The target is a DUF1416 domain-containing protein from Actinomycetota, or possibly a single domain of that protein. The binding site combines β-strands with neighbouring loops and the N-terminal segment. The effects on binding described here, like the structures, are computed rather than measured.

Target sequence: MAKEDAPSISGTVIRDGQPAGSVYVRLVGPSGEFVAEEYTQDDGVFSFHVAAGTWMIEARAAGAETAKQAVEVSSGEKTITVELQPA

The starting design is a helical minibinder of 92 residues: NIEESLSTIEIRKIISKVMLDVNYYVRSYEQKGDDLDDDEVLELLLKLSKDLNFLGFLFEKFRDNPDLEDFRRKYEREMIKFKKIKIKARKR

Structure prediction before any mutation:
Amino acid sequence: MAKEDAPSISGTVIRDGQPAGSVYVRLVGPSGEFVAEEYTQDDGVFSFHVAAGTWMIEARAAGAETAKQAVEVSSGEKTITVELQPA
Amino acid sequence: NIEESLSTIEIRKIISKVMLDVNYYVRSYEQKGDDLDDDEVLELLLKLSKDLNFLGFLFEKFRDNPDLEDFRRKYEREMIKFKKIKIKARKR
């Protein structure tokens, strides 16, 4: 069970049309449980290796509405874009 | 403000990486359980034990940091699952 072969969810957080740094991106499991969190750099990039299933990505930053996006993952890398809106 | 303690940010980053691994191994066992051979189960249990012991050490070391409570609750849930996996593995 090599971790590097795990499915993954990756993406970029966008704010005002640009990659957003200093965003807390949380991975939430199928039962609503918190799993993991990343804090984006200026490139806005995040990545989580996961088991197959349905996951929720929640992005939180100062001055923005929390963004929530469901992601289904079966195999390989699932790439998404998360757009923040002003609060 | 994003300036609440960079040391807390770094602690959370370390915990999150380990917790993501724990979640992956627990979920893998839940999905594949009976299809895993004994060597695979043993390896999974050893990796889980190592990671959970390390997390336990970190939560004790930083017990006064309230910004880790979300991870502490996740850790407690994963410990329950780990104990169940150990019981099932003993019956193999």

Helix 1 of this binder runs from target E37 past H49 to A52, while helix 3 lies against target F34. Each variant is built on the running best and compared with it, and its mutations are carried forward only where stated.

Variant N23T, in helix 1, has decreased predicted affinity relative to the running best, here the starting design. Binder N23 rests against target V35, whereas the threonine variant cannot be placed reliably on the target. Threonine branches at its β-carbon, which may suit this helical position poorly.

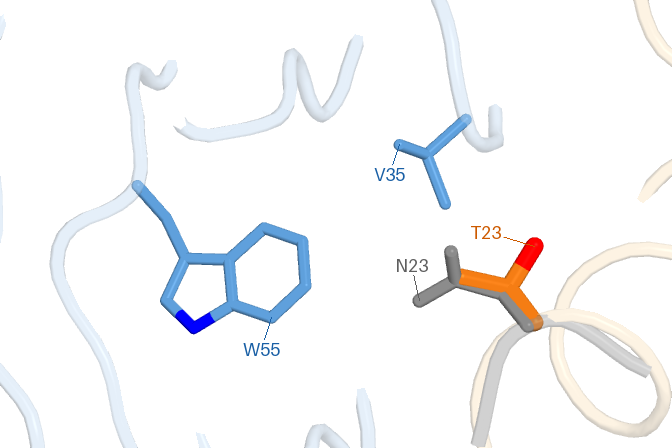
Binder mutation N23T beside target V35 and W55, with the old side chain in gray, the new one in orange and target residues in blue. Each close-up shows one of several predicted models, with close polar atoms joined by dashes; the description keeps to bonds found in a majority of the models.

For Y24H, also in helix 1, predicted binding is much weaker than that of the running best. The binder's tyrosine lies among target K3, A6, H49, V50 and A51, and with histidine the binding mode becomes uncertain. A smaller, more polar ring probably covers this partly nonpolar patch less well.

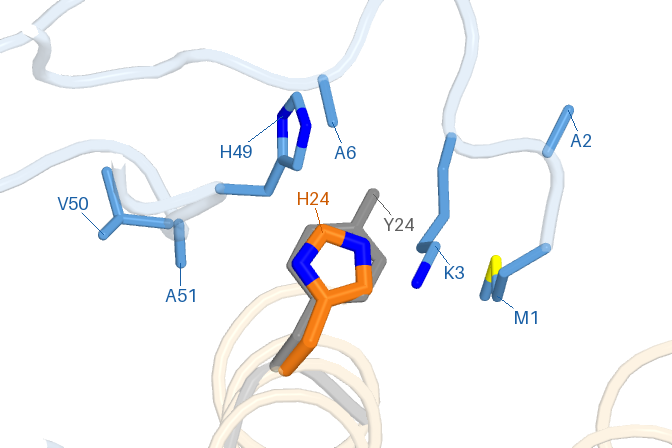
Binder mutation Y24H with target K3, A6, H49, V50 and A51.

The binder with L44I, in helix 2, should bind less avidly than the running best. Binder L44 touches target M1, but isoleucine keeps no lasting contact. M1 also leaves binder L36 and meets binder E40 and E43 instead, the latter hydrogen bonding to its backbone. Exchanging leucine neighbours for glutamates may be unfavorable for the nonpolar methionine.

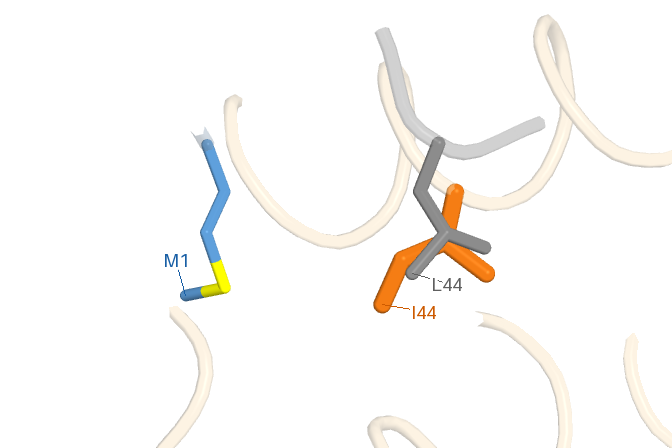
Binder mutation L44I near target M1.

The binder bearing D21P, in helix 1, is expected to stick to the target far worse than the running best. Binder D21 lies against target K3, forms a salt bridge with it and hydrogen bonds to target H49. The variant has no dependable modelled orientation. Proline removes the carboxylate and tends to kink helices, and either could be responsible.

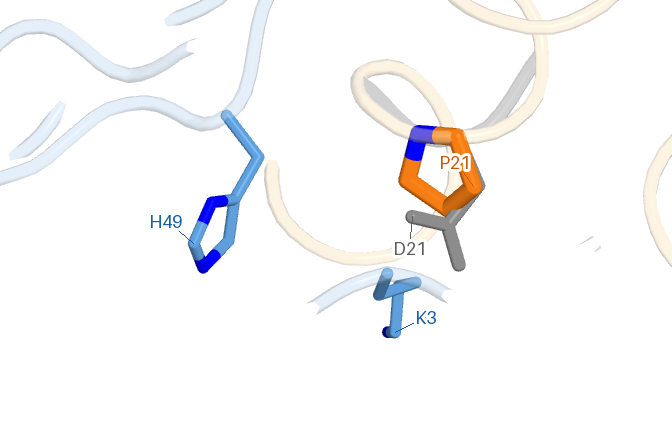
Binder mutation D21P with target K3 and H49.

Variant D21F+Y24F+D70S, spanning helices 1 and 3, has sharply decreased predicted affinity, and its position on the target is unresolved. It removes the binder carboxylates that pair with target K3 (D21) and target R26 (D70), along with the hydroxyl of binder Y24. Lost charge pairing is a plausible cause, but the individual mutations cannot be separated.

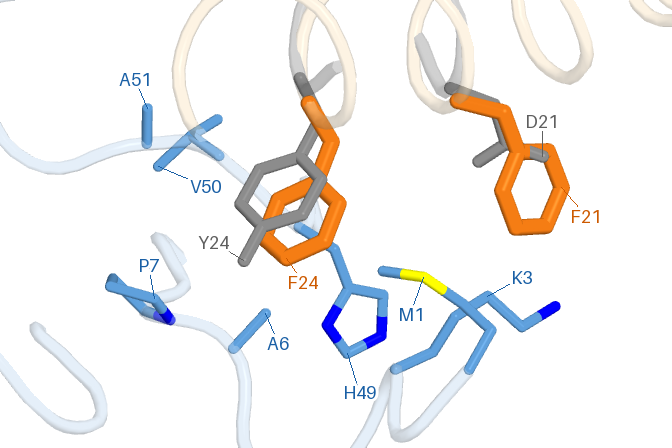
Binder mutations D21F and Y24F with target M1, K3, A6, H49, V50 and A51.

In the case of N23D, in helix 1, predicted binding is much stronger than that of the running best. Aspartate keeps the asparagine's shape and its contact with target V35, but brings a negative charge near target E33. That should be repulsive, so the contacts do not account for the gain. Pairing with binder R27, a helical turn away, is one untested possibility. N23D is carried forward.

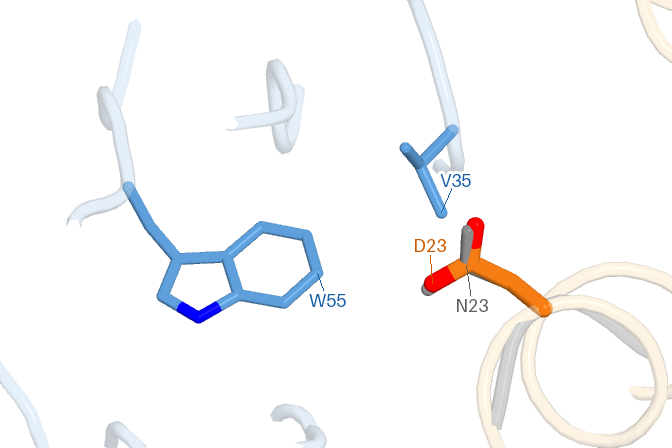
Binder mutation N23D beside target V35 and W55.

The binder with Y24S, in helix 1, should bind far less avidly than the running best. Where tyrosine reaches target K3, A6, V50 and A51, serine only grazes target H49. Binder D21 also loses its salt bridge to target K3, although binder I9 gains contact with target Y39. As with histidine, the result suggests that this patch needs a large ring.

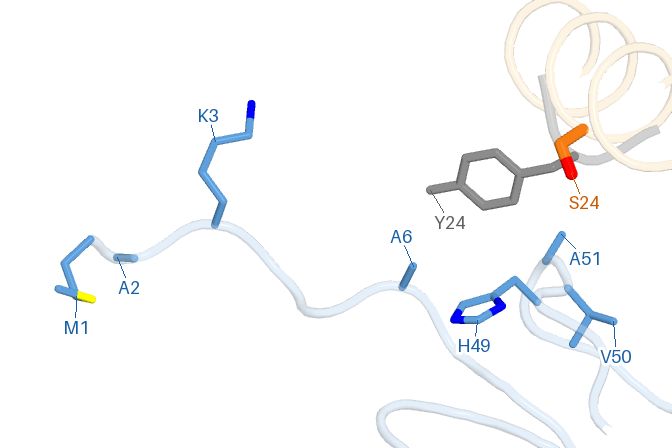
Binder mutation Y24S with target K3, A6, H49, V50 and A51.

The binder bearing K32A, late in helix 1, is predicted to stick about as well as the running best. Lysine and alanine both merely brush target M1, so the long, charged side chain appears dispensable. Elsewhere, binder F71 gains contact with target A36 and binder L44 parts from target M1.

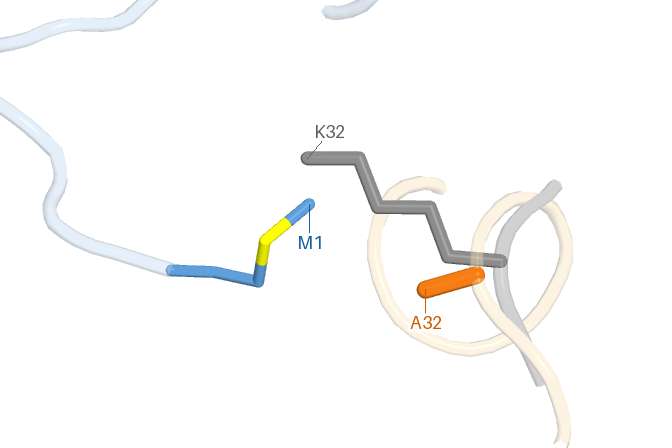
Binder mutation K32A near target M1.

Variant R12N, in helix 1, has greatly decreased predicted affinity. Binder R12 forms a salt bridge with target E37, despite lying close to the similarly charged target R26. The short, neutral asparagine holds no contact, and a new one between binder I9 and target Y39 does not compensate. The salt bridge appears to outweigh the nearby repulsion.

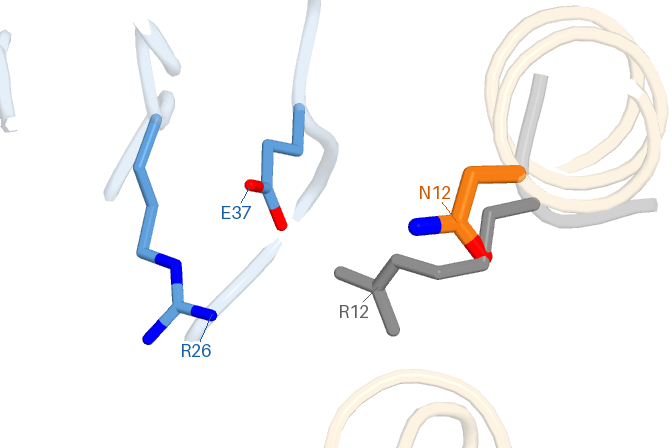
Binder mutation R12N with target R26 and E37.

For D23I, in helix 1, computed binding is much weaker than that of the running best. The aspartate's contact with target V35 gives way to an uncertain binding mode, even though isoleucine might seem a natural partner for valine. Both β-branched residues tried here fare poorly, suggesting that a short polar side chain without that branch fits better.

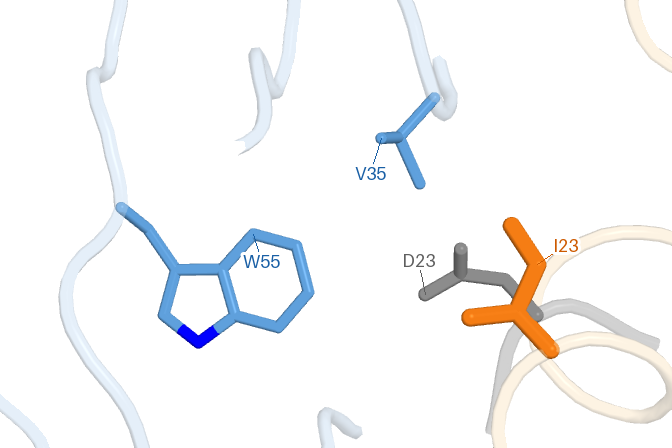
Binder mutation D23I beside target V35 and W55.

The binder with L36D, in the loop after helix 1, should bind about as avidly as the running best. Leucine touches target M1, while aspartate stays clear of the target. This peripheral contact seems to contribute little, perhaps because the target's terminus is mobile.

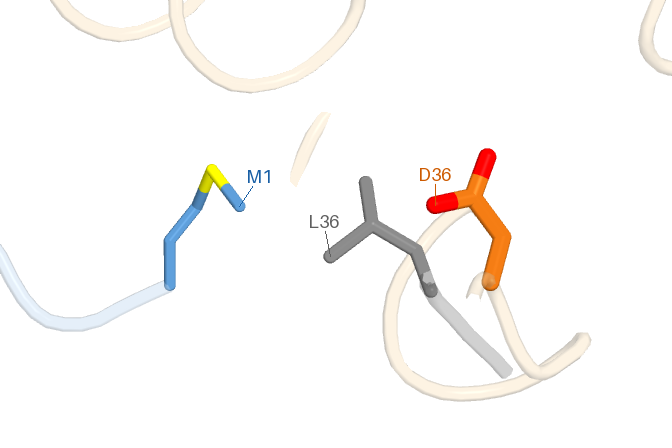
Binder mutation L36D near target M1.

The binder bearing L42A+L45I+P66D is expected to stick about as well as the running best. Binder positions 42 and 45 lie in helix 2, and position 66 lies in a loop. None engages the target consistently before or after mutation, in keeping with the neutral result.

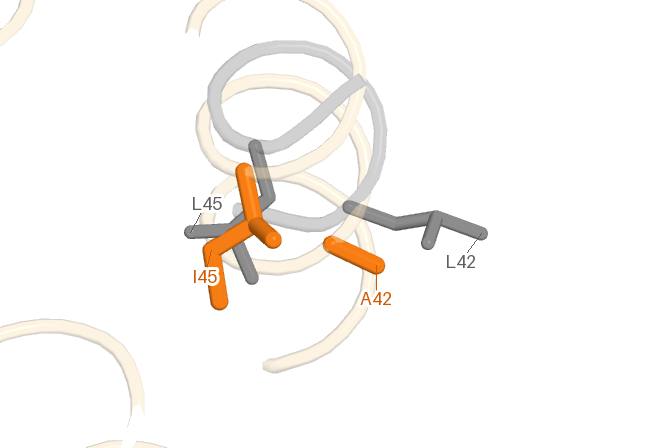
Binder mutations L42A and L45I, with no target residue close enough to be drawn.

Variant F71W, in helix 3, has greatly decreased predicted affinity. Binder F71 rests against target F34, and tryptophan extends that contact to target V35 and A36, while binder D23 loses its proximity to target E33. Broader contact is therefore not necessarily beneficial. The larger ring may disturb the way the helices sit on the target.

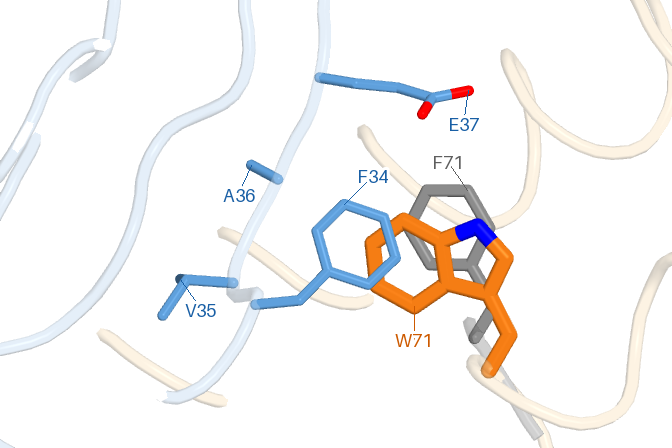
Binder mutation F71W with target F34, V35, A36 and E37.

With F59L, in helix 2, predicted binding is stronger than that of the running best. Neither side chain maintains contact with the target, so the effect is presumably indirect, perhaps through adjusted packing between the helices. Binder D21 regains its hydrogen bond to target H49 and binder Y24 returns to that same histidine, while binder S28 leaves target M1. F59L is carried forward.

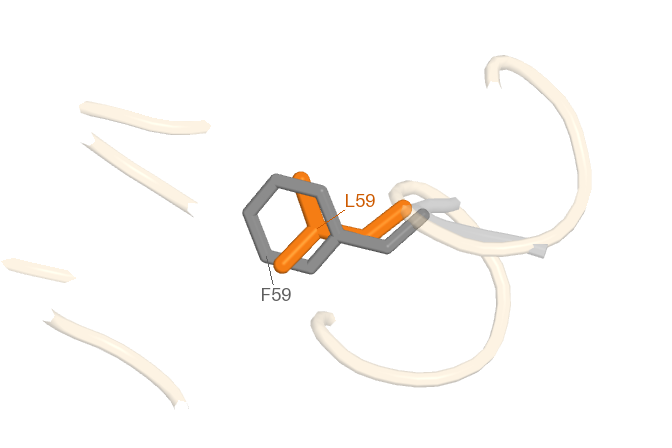
Binder mutation F59L, with no target residue near enough to be shown.

The binder with D35E, at the end of helix 1, should bind about as avidly as the running best. The mutation lengthens an acidic side chain that stays off the target in both forms. Binder S28 and L36 pick up contacts with target M1, again suggesting that these matter little.

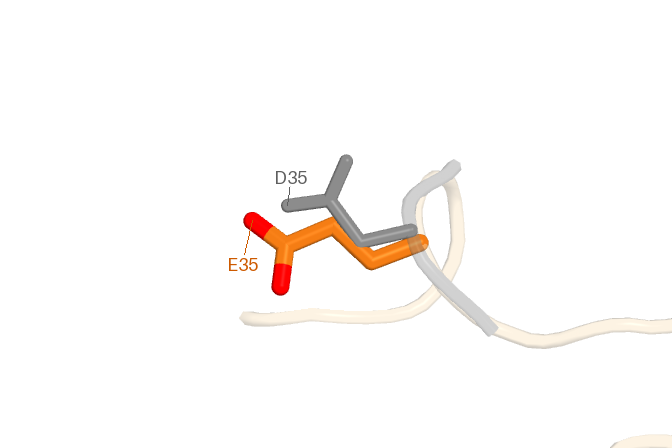
Binder mutation D35E, with no target residue within drawing range.

The binder bearing I9L, early in helix 1, is predicted to stick better than the running best. Both side chains lie against target Y39, and binder S28 regains contact with target M1. The contacts leave the gain largely unexplained, though leucine favors helices more than isoleucine does and may fit the aromatic ring better. I9L is carried forward.

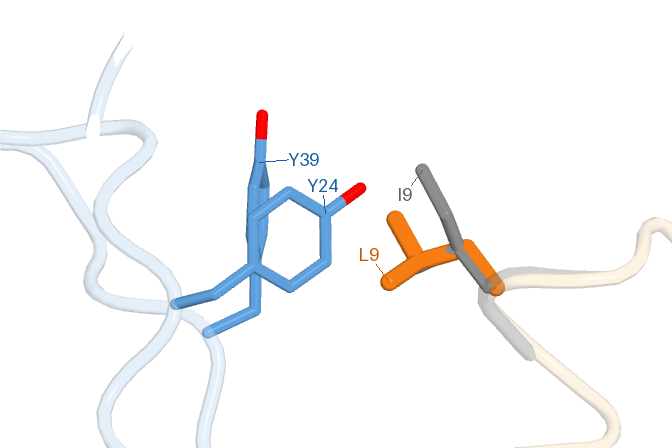
Binder mutation I9L with target Y24 and Y39.

Variant R12P+Q31E+F71N, in helices 1 and 3, has sharply decreased predicted affinity and no reliable placement on the target. In the running best, binder R12 pairs with target E37, binder Q31 hydrogen bonds to the backbone of target A52, and binder F71 meets target F34. The variant alters all of these and puts proline into a helix, so no single cause can be assigned.

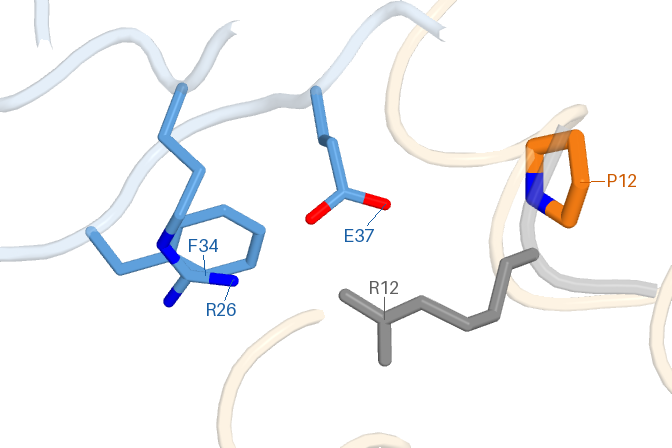
Binder mutation R12P, laid onto the earlier design's pose, with target R26, F34 and E37.

For L6A+L46A+K74A, computed binding is stronger than that of the running best. Binder positions 6, in a loop, and 46, in helix 2, make no sustained target contact either way. In helix 3, binder K74 lies against target V35, whereas alanine only skims target F34, and binder R77 gains contact with target E33. The shorter side chain may leave room for the arginine, but its contribution is not isolated. All three mutations are carried forward.

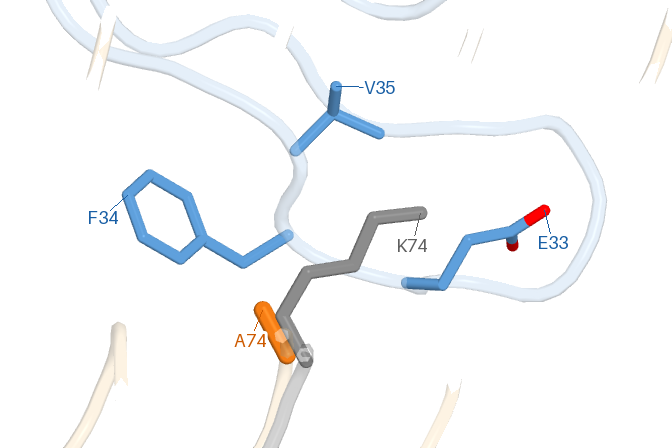
Binder mutation K74A with target E33, F34 and V35.

The binder with F71I, in helix 3, should bind far less avidly than the running best. Isoleucine still touches target F34, and binder S16 gains contact with target A36, so no lost contact explains the decline. Taken with the tryptophan result, it suggests that this position needs a flat ring of phenylalanine's size.

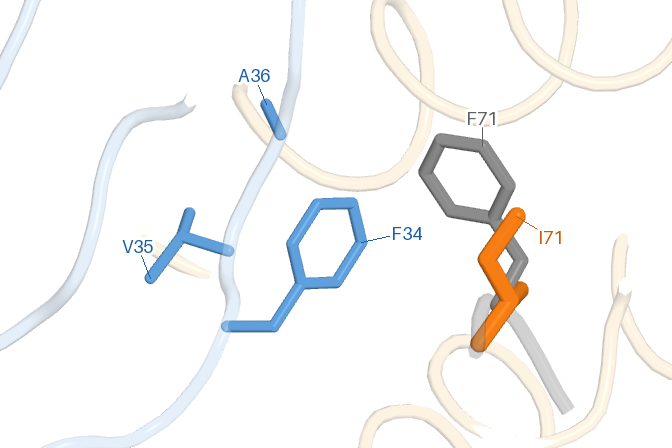
Binder mutation F71I with target F34, V35 and A36.

The best design overall carries L6A+I9L+N23D+L46A+F59L+K74A. Its modelled interface is well defined, and its predicted binding is much stronger than that of the starting design.

Final sequence: NIEESASTLEIRKIISKVMLDVDYYVRSYEQKGDDLDDDEVLELLAKLSKDLNFLGFLLEKFRDNPDLEDFRRAYEREMIKFKKIKIKARKR

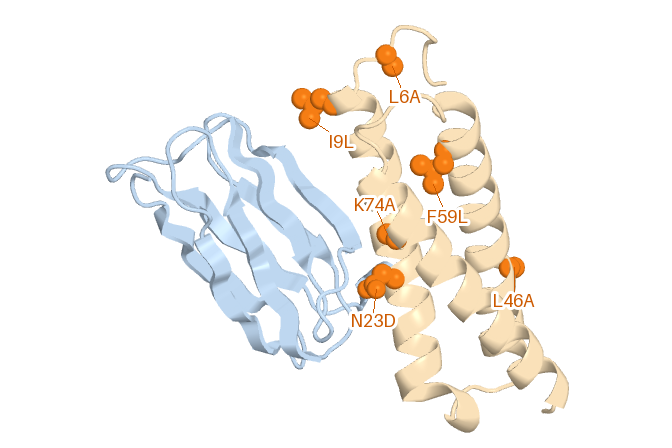
The whole final complex, with the target in pale blue, the binder in pale orange and the side chains that differ from the start as orange spheres.

The predictions favor a binder whose first helix carries most of the interface. Its best-supported features are a long cationic side chain at position 12 for target E37, aspartate at 23 beside target V35, and tyrosine at 24 for the patch around target K3, H49, V50 and A51. Leucine is preferred to isoleucine at binder position 9, against target Y39. In helix 3, phenylalanine at 71 is the preferred partner for target F34. Away from the interface, leucine at binder position 59 is favored over phenylalanine.

Other features of the final model lack a clean individual test. Binder D21 pairs with target K3 and H49, binder D70 with target R26, and binder R27 with target E33, which binder R77 also touches. Binder L20 provides nonpolar contact with target A36, F48 and H49, and binder S16 and Q31 hydrogen bond to the target backbone at E37 and A52, respectively.

The predictions argue against proline within helix 1, β-branched residues at binder positions 23 and 44, a short neutral side chain at 12, smaller side chains at 24, and either a bulkier ring or an aliphatic replacement at 71. Binder positions 32, 35 and 36 tolerate the mutations tried, and adding contacts with target M1 brings no consistent predicted gain.